Mutating a minibinder against a HicB-like antitoxin

The target was the HicB-like antitoxin of toxin-antitoxin system domain-containing protein.

Target sequence: MTQFVYPAMLTADEKDGGFVVTFRDLPEAITQGNSWEEALNEAADCLEEAIALRIDDRLEIPQPSQPKNQEYLVAVPAQTAIKATLYLAMREKGISKAQLASTLNIHEKEVRRILDPHHATKLSTMERTLGVLGQRIELQITAK

Starting binder sequence: MPKNGKNLTDKEKEEYIEELLEVVKTGENLSEYIENAEEVKKTTDDPEFKKQLSRILRMMQLLKRGQIEVFKEFFMK

In silico complex, binder last:
């Protein structure tokens, strides 16, 4: 199980029609669609926004649970997953933004941008930042 | 309530957002407003309005499902 792939449940709304998407690990991540396909398309955006909100609010990001029968795995979009990894690594190690800026020899304002889930950051910059935190990206591409 | 998200003025969008937030406050007619807001979201070409609708739809879904503590924790500060 990858660190940022969460099980989702799609539940038919017999009263109002369509499908509701929920995530057991992230109860605030809820969305819907008028069809199965539409609901699945909304699920990734919903998950991404929930992860970003937790980073913004300095909250814990739970590890994904193992999927149960009839749950569907939804991946956090790659940039947000990497930003969440940076966030969790700094939390775990107790490293401040000022300490990271000093180690990287960059301005603290740039560190804030690197860590901001709403700011696009080059992959090379994120890899270098993870490297300073003792981590590296290993990619796995999975068939749908 | 608009029929969909097409050709709404900025004033109409603001009034609709206020109406939805009132529904969040009262908890009344959630199913009707969720259905309408989904159609407006699906058909609007305004990305900021779409983001506002997405957030309020999450609030309404939590309330409809009785998840009051989750709603308070993540959407009331």
């Amino acid at each position: 199980m990858t660190q940022f792939v969460y099980p989702a449940m799609l539940t038919a709304d017999e009263k109002d029609g369509g499908f509701v998407v929920t995530f057991r690990d992230l109860p605030e991540a809820i969305t819907q669609g008028n069809s199965w396909e539409e609901a699945l398309n909304e699920a990734a955006d919903c998950l991404e926004e929930a992860i970003a909100l937790r980073i913004d609010d300095r909250l814990e990001i739970p590890q994904p649970s193992q999927p149960k029968n009839q749950e569907y795995l939804v991946a956090v979009p790659a940039q947000t997953a990497i930003k969440a990894t940076l966030y969790l690594a700094m939390r775990e190690k107790g490293i401040s933004k000022a300490q990271l800026a000093s180690t990287l020899n960059i301005h603290e304002k740039e560190v804030r941008r690197i860590l901001d889930p709403h700011h696009a950051t080059k992959l090379s910059t994120m890899e270098r930042t993870l490297g300073v935190l003792g981590q590296r990206i290993e990619l796995q591409i999975t068939a749908k | 309530m608009p029929k969909n998200g097409k050709n709404l003025t900025d004033k109409e969008k603001e009034e609709y957002i206020e109406e939805l937030l009132e529904v969040v406050k009262t908890g009344e007619n959630l199913s009707e407003y969720i259905e309408n807001a989904e159609e407006v979201k699906k058909t609007t070409d305004d990305p900021e309005f779409k983001k506002q609708l997405s957030r309020i739809l999450r609030m309404m879904q939590l309330l409809k499902r009785g998840q009051i503590e989750v709603f308070k924790e993540f959407f009331m500060k």

All structures and binding effects described here were computed, and none was measured.

Step 1 mutated lysine 42 to asparagine in helix 2 of the binder. It would seem that this left predicted affinity for the target far lower. Lys42 had only grazed the target's Asn34 and Glu38, yet the variant could not be placed reliably on the target. Such light contacts did not explain the loss, though asparagine's poor fit to helices or the removal of a positive charge near an acidic surface may have contributed.

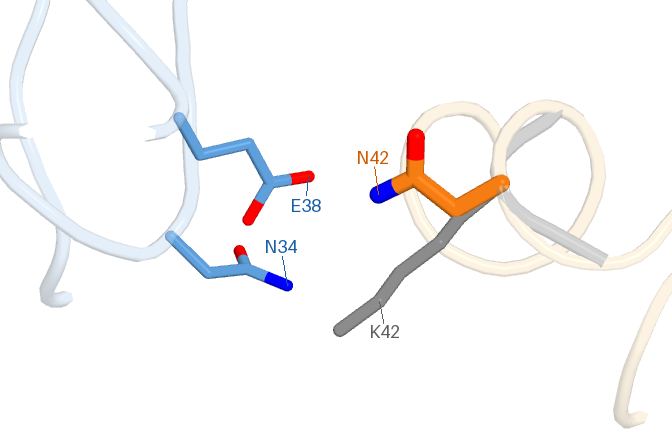
Lysine 42 to asparagine, overlaid on the earlier pose, with the old side chain in gray, the new one in orange and target Asn34 and Glu38 in blue. In every panel, a dashed line is a polar contact in that particular model; only those that persist from model to model count as bonds in the text.

Step 2 changed glutamate 38 to lysine, also in helix 2. The variant's predicted affinity for the target increased. Glu38 had rested against target Gln32, whereas the lysine hydrogen-bonded to that residue's backbone. Binder Glu35 gained a hydrogen bond to the same glutamine as binder Gln61 lost one. The charge reversal probably suited a region containing the target's acidic Glu42. Lys38 was carried forward in the new running best.

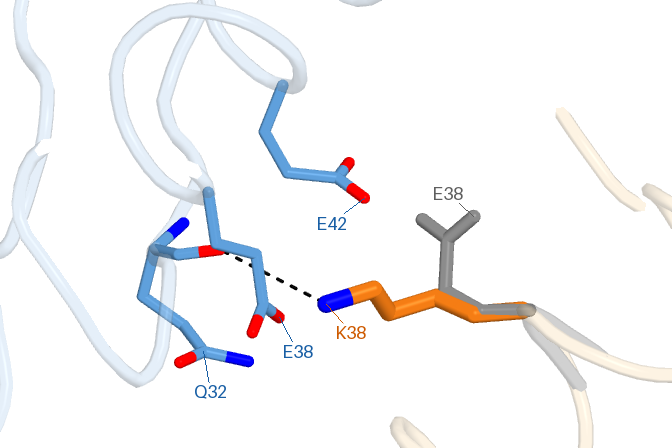
Glutamate 38 to lysine, with the old binder overlaid on the new pose, beside target Gln32, Glu38 and Glu42.

Step 3 mutated phenylalanine 74 to glycine in helix 4. In this model, the mutation appeared to leave the binder much worse at binding the target. The ring had lain against target Glu28, Arg54 and Leu59, and without it no dependable bound arrangement emerged. Glycine presumably left that surface uncovered and may also have loosened the helix.

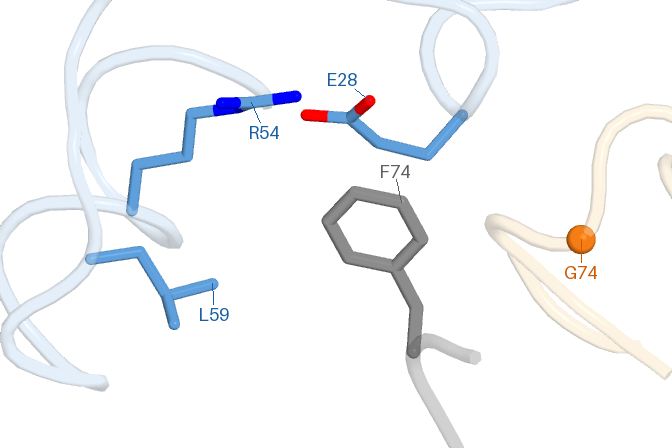
Phenylalanine 74 to glycine, overlaid on the earlier pose, with target Glu28, Arg54 and Leu59.

Step 4 changed valine 70 to serine in helix 4. The computed binding outlook was strongly negative. Valine had nestled against target Pro27 and Glu28, while the serine variant had no convincing position on the target. A small hydroxyl-bearing side chain was probably a poor substitute for valine's methyl groups beside the nonpolar proline ring.

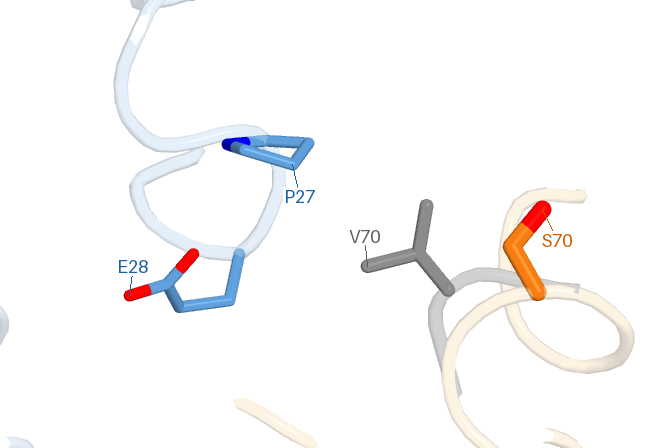
Valine 70 to serine, overlaid on the earlier pose, with target Pro27 and Glu28.

Step 5 mutated arginine 55 to glutamate in helix 3. The variant's affinity was estimated to be close to that of the running best. Arginine had touched target Leu53 and formed a salt bridge with target Asp57, whereas glutamate made no lasting contact. Gains elsewhere, including a salt bridge from binder Lys64 to target Asp13, may have compensated, or the original contacts may have contributed little. The running best kept Arg55.

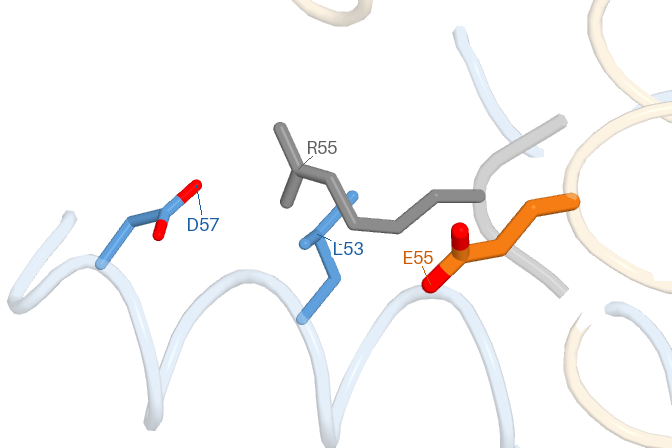
Arginine 55 to glutamate, with target Leu53 and Asp57.

Step 6 changed leucine 62 to aspartate in helix 3. This seemed to leave predicted affinity far lower. Leucine had made a hydrophobic contact with target Ile30, and the variant gave no trustworthy complex. Burying a carboxylate there would mean stripping away its water, probably within reach of the like charge on target Glu28.

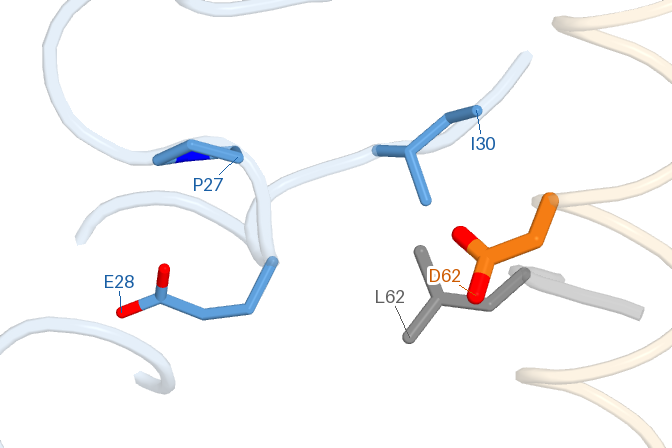
Leucine 62 to aspartate, with target Pro27, Glu28 and Ile30.

Step 7 returned to helix 4 with valine 70 to phenylalanine. The variant's computed affinity decreased. The ring kept valine's contact with target Pro27 but lost the one with Glu28, although binder Arg58 gained a hydrogen bond to the backbone of target Ile30. Taken with the serine result, this suggested that position 70 needed a side chain both nonpolar and compact.

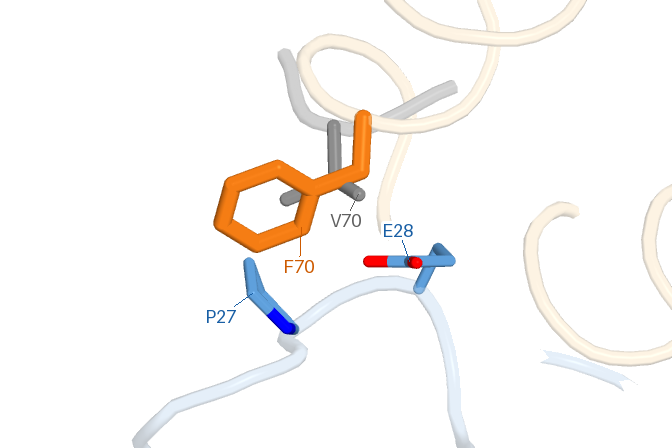
Valine 70 to phenylalanine, with target Pro27 and Glu28.

Step 8 mutated leucine 62 to tryptophan in helix 3. In this model, the binder appeared much worse at binding the target. Where leucine had fitted against target Ile30, the tryptophan variant could not be positioned with any certainty. The indole was probably too bulky, which, alongside the aspartate result, pointed to a site selective for size as well as hydrophobicity.

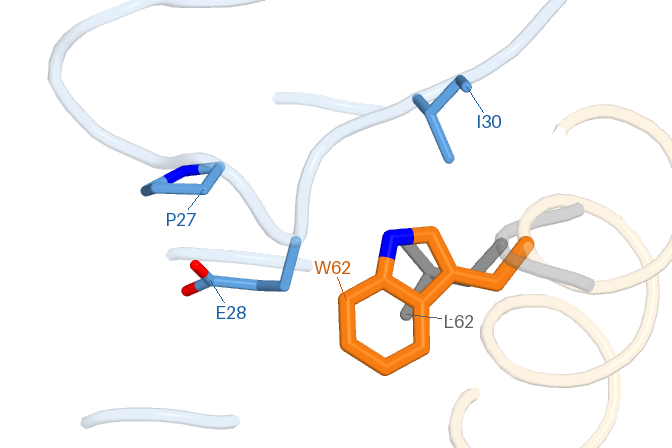
Leucine 62 to tryptophan, with target Pro27, Glu28 and Ile30.

Step 9 changed arginine 65 to phenylalanine in helix 3. The predicted binding outlook was strongly positive. Arginine had formed a salt bridge with target Asp13 while leaning on Val20 and Ile30. Phenylalanine gave up the bridge but covered the target's Val20, Ile30, Thr31 and Gln32, so a flat nonpolar ring seemed the better match for these strands. Farther away, binder Pro47 met target His118 and His119, and binder Leu57 met target Glu49, while binder Lys51 lost its salt bridge to target Asp56. Phe65 joined Lys38 in the running best.

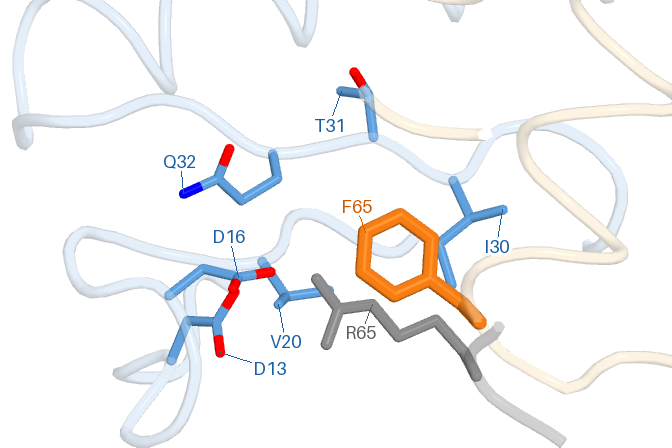
Arginine 65 to phenylalanine, with target Asp13, Asp16, Val20, Ile30, Thr31 and Gln32.

Step 10 mutated phenylalanine 74 to histidine in helix 4. The variant's affinity was estimated to be about that of the running best. Histidine stayed against target Glu28 but no longer reached Arg54 or Leu59, and target Leu53 exchanged a contact with binder Phe75 for one with binder Arg58. Given the large loss with glycine, a ring at position 74 may have been enough, even a smaller and more polar one. Phe74 was retained.

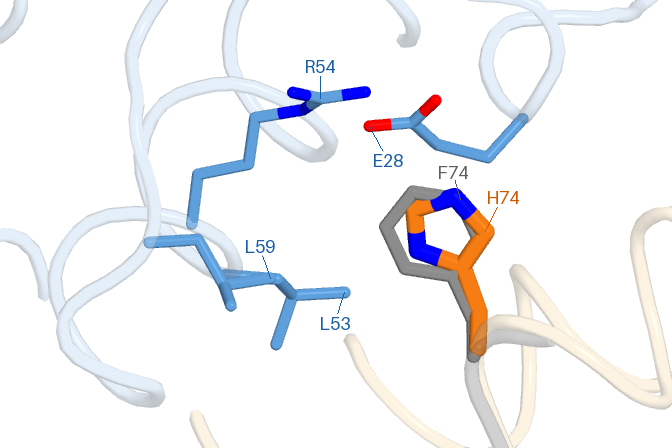
Phenylalanine 74 to histidine, with target Glu28, Leu53, Arg54 and Leu59.

Step 11 changed the neighboring phenylalanine 75 to tyrosine. It would seem that this left modelled affinity much lower. Phenylalanine had sat against target Leu53, but tyrosine found no stable partner on the target, and the contact between binder Pro47 and target His118 also disappeared. The added hydroxyl may have been hard to accommodate in a nonpolar setting, displacing the ring.

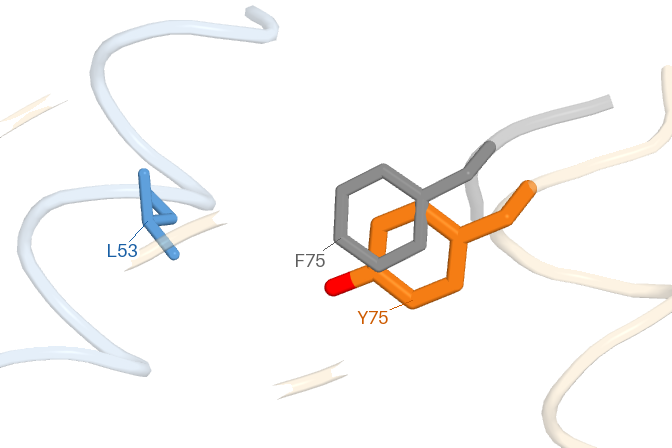
Phenylalanine 75 to tyrosine, with target Leu53.

Step 12 mutated lysine 38 to leucine in helix 2. The variant's predicted affinity decreased sharply. In the running best, Lys38 by now formed a salt bridge with target Glu42. Leucine lay against target Gln32 instead, and binder Pro47 lost both target histidines. A nonpolar contact apparently could not replace the charge pairing, consistent with the earlier preference for lysine over glutamate.

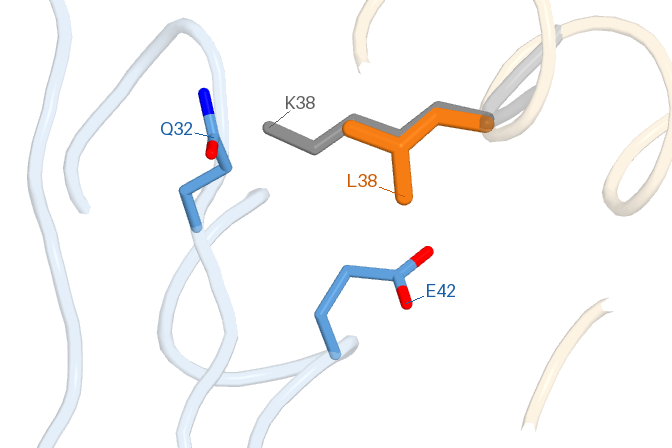
Lysine 38 to leucine, with the old binder overlaid on the new pose, beside target Gln32 and Glu42.

Step 13 changed phenylalanine 65 to tyrosine in helix 3. In this model, the mutation appeared to leave the binder far worse at binding. Tyrosine still covered target Val20, Ile30 and Gln32 and added a hydrogen bond to Asp13, but it lost Thr31. The target contacts that binder Pro47 and Leu57 had gained with Phe65 went too. Both arginine and tyrosine had engaged target Asp13, so a polar tip here may have encouraged a less favorable seating of helix 3.

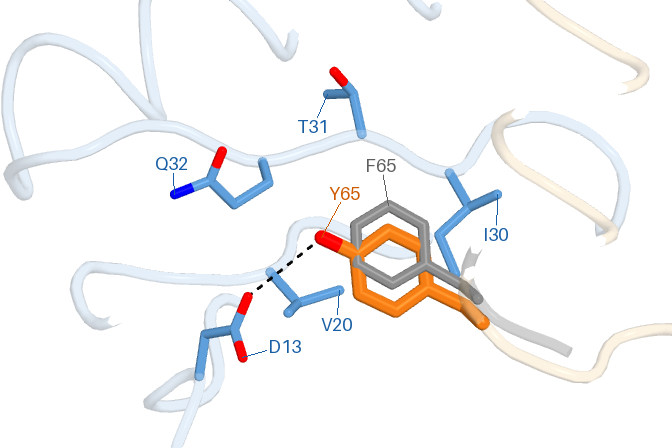
Phenylalanine 65 to tyrosine, with target Asp13, Val20, Ile30, Thr31 and Gln32.

Step 14 mutated arginine 58 to leucine in the middle of helix 3. The computed outlook for binding was positive. Arginine had formed a salt bridge with target Glu49 and hydrogen bonds to the backbone of Glu28 and Ile30. Leucine instead settled against the target helix at Glu49, Ala50 and Leu53. Binder Lys41 and Ser54 also came up against target Glu49, and binder Lys38 against target Glu42. Close nonpolar packing was probably worth more here than polar bonds that required partly burying a charge. Leu58 was carried forward with Lys38 and Phe65.

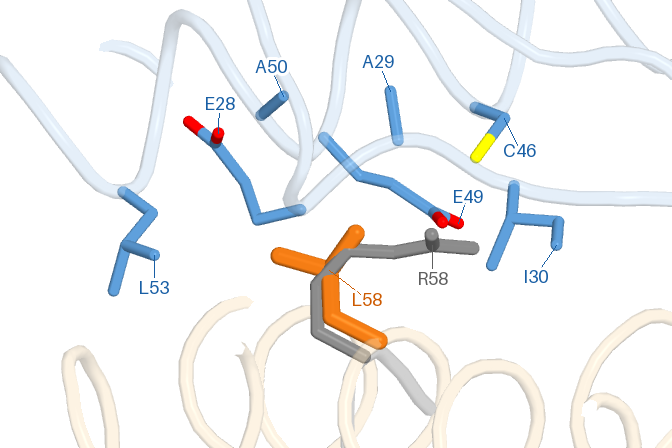
Arginine 58 to leucine, with target Glu28, Ala29, Ile30, Cys46, Glu49, Ala50 and Leu53.

Step 15 changed leucine 57 to arginine in helix 3. Affinity was estimated to be close to that of the running best. Arginine preserved leucine's contact with target Glu49 and added a salt bridge to it. However, binder Lys41 lost its packing against that glutamate, and binder Glu35 came near the like charge of target Glu42. These effects may have cancelled, and Leu57 stayed.

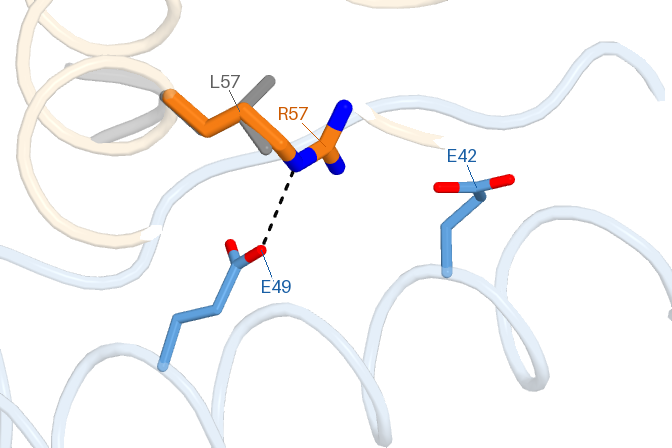
Leucine 57 to arginine, with target Glu42 and Glu49.

Step 16 mutated glutamine 61 to phenylalanine in helix 3. This seemed to leave predicted affinity far lower. Both side chains touched target Ile30 and Thr31, but only glutamine hydrogen-bonded to Thr31. Packing was also lost between binder Lys38 and target Glu42, and from binder Lys41 and Ser54 to target Glu49. The rigid ring may have propped the surfaces apart where a flexible polar chain had fitted.

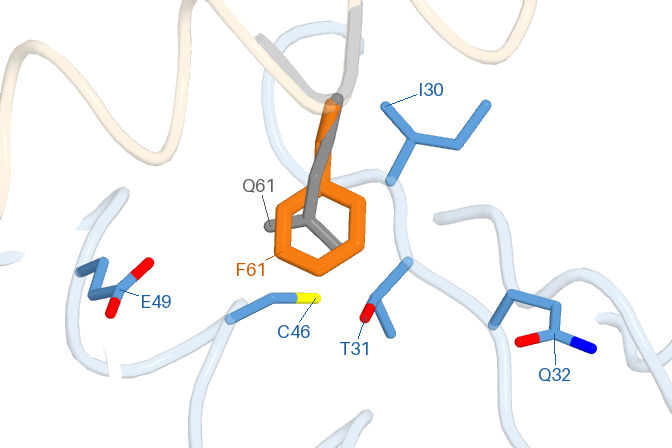
Glutamine 61 to phenylalanine, with target Ile30, Thr31, Gln32, Cys46 and Glu49.

Step 17 changed lysine 38 to tyrosine in helix 2. The variant's modelled affinity decreased. Lysine's packing and salt bridge with target Glu42 gave way to a contact with target Asp45, and binder Leu57 parted from target Glu49. Glutamate, leucine and tyrosine had each fared worse than lysine here, suggesting that the positive charge mattered.

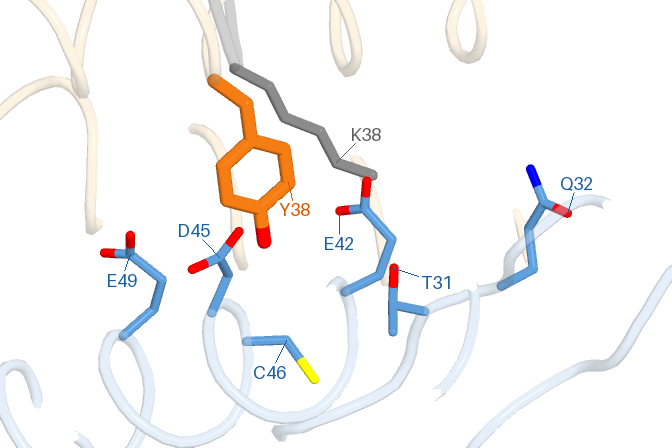
Lysine 38 to tyrosine, with target Thr31, Gln32, Glu42, Asp45, Cys46 and Glu49.

Step 18 mutated glutamine 61 to lysine in helix 3. In this model, the binder appeared no better or worse at binding the target. Lysine traded glutamine's contacts with target Ile30 and Thr31 for a salt bridge with Glu49, while binder Gln67 picked up a contact with target Ile30. The glutamine's hydrogen bond thus seemed replaceable when a flexible side chain could find another polar partner. Gln61 was kept.

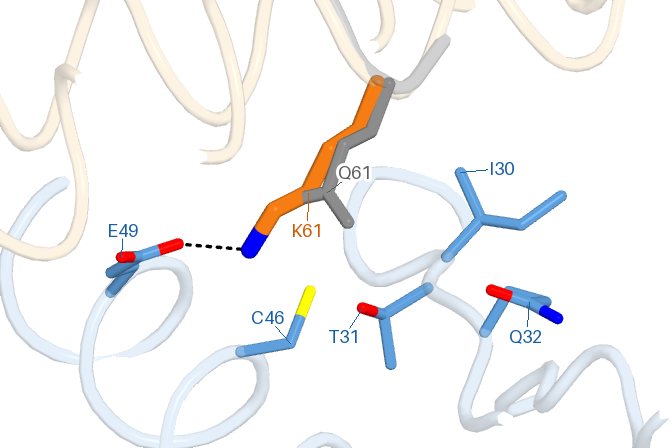
Glutamine 61 to lysine, with target Ile30, Thr31, Gln32, Cys46 and Glu49.

The best design overall was the one from step 14, combining glutamate 38 to lysine, arginine 58 to leucine and arginine 65 to phenylalanine. It was predicted to bind far better than the starting design, and its interface was modelled with confidence.

Final binder sequence: MPKNGKNLTDKEKEEYIEELLEVVKTGENLSEYIENAKEVKKTTDDPEFKKQLSRILLMMQLLKFGQIEVFKEFFMK

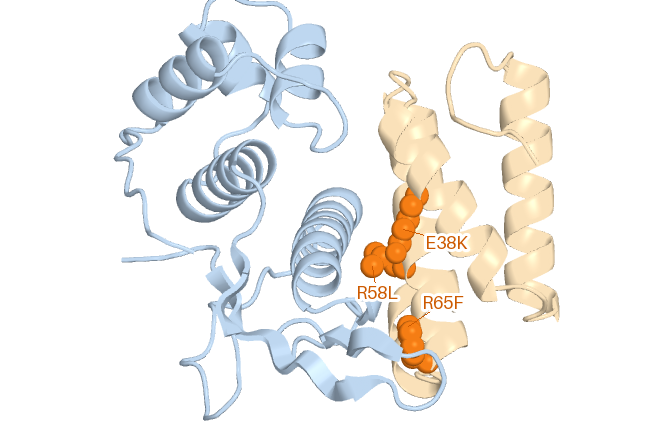
The whole final complex, with the target in pale blue, the binder in pale orange and the side chains that differ from the start as orange spheres.

For this target, the predictions favored a closely fitted, largely nonpolar core on binder helices 3 and 4. In helix 3, that meant phenylalanine at 65 over the target's Val20 and Ile30 to Gln32, leucine at 62 against target Ile30, and leucine at 58 against target Ala50 and Leu53. In helix 4, it meant a compact valine at 70 beside target Pro27, phenylalanine at 75 against target Leu53, and a ring at 74, where histidine did about as well as phenylalanine.

Around that core, the predictions favored lysine at binder position 38 facing target Glu42, lysine over asparagine at binder position 42, and a flexible polar side chain such as glutamine or lysine at 61. Binder positions 55 and 57 each tolerated the one substitution tried, with little predicted effect from losing or gaining a salt bridge. The choices to avoid, by these predictions, were arginine at 58 or 65, tyrosine at 65 or 75, bulky aromatics at 61, 62 or 70, aspartate at 62, serine at 70, glycine at 74, and giving up the positive charge at 38.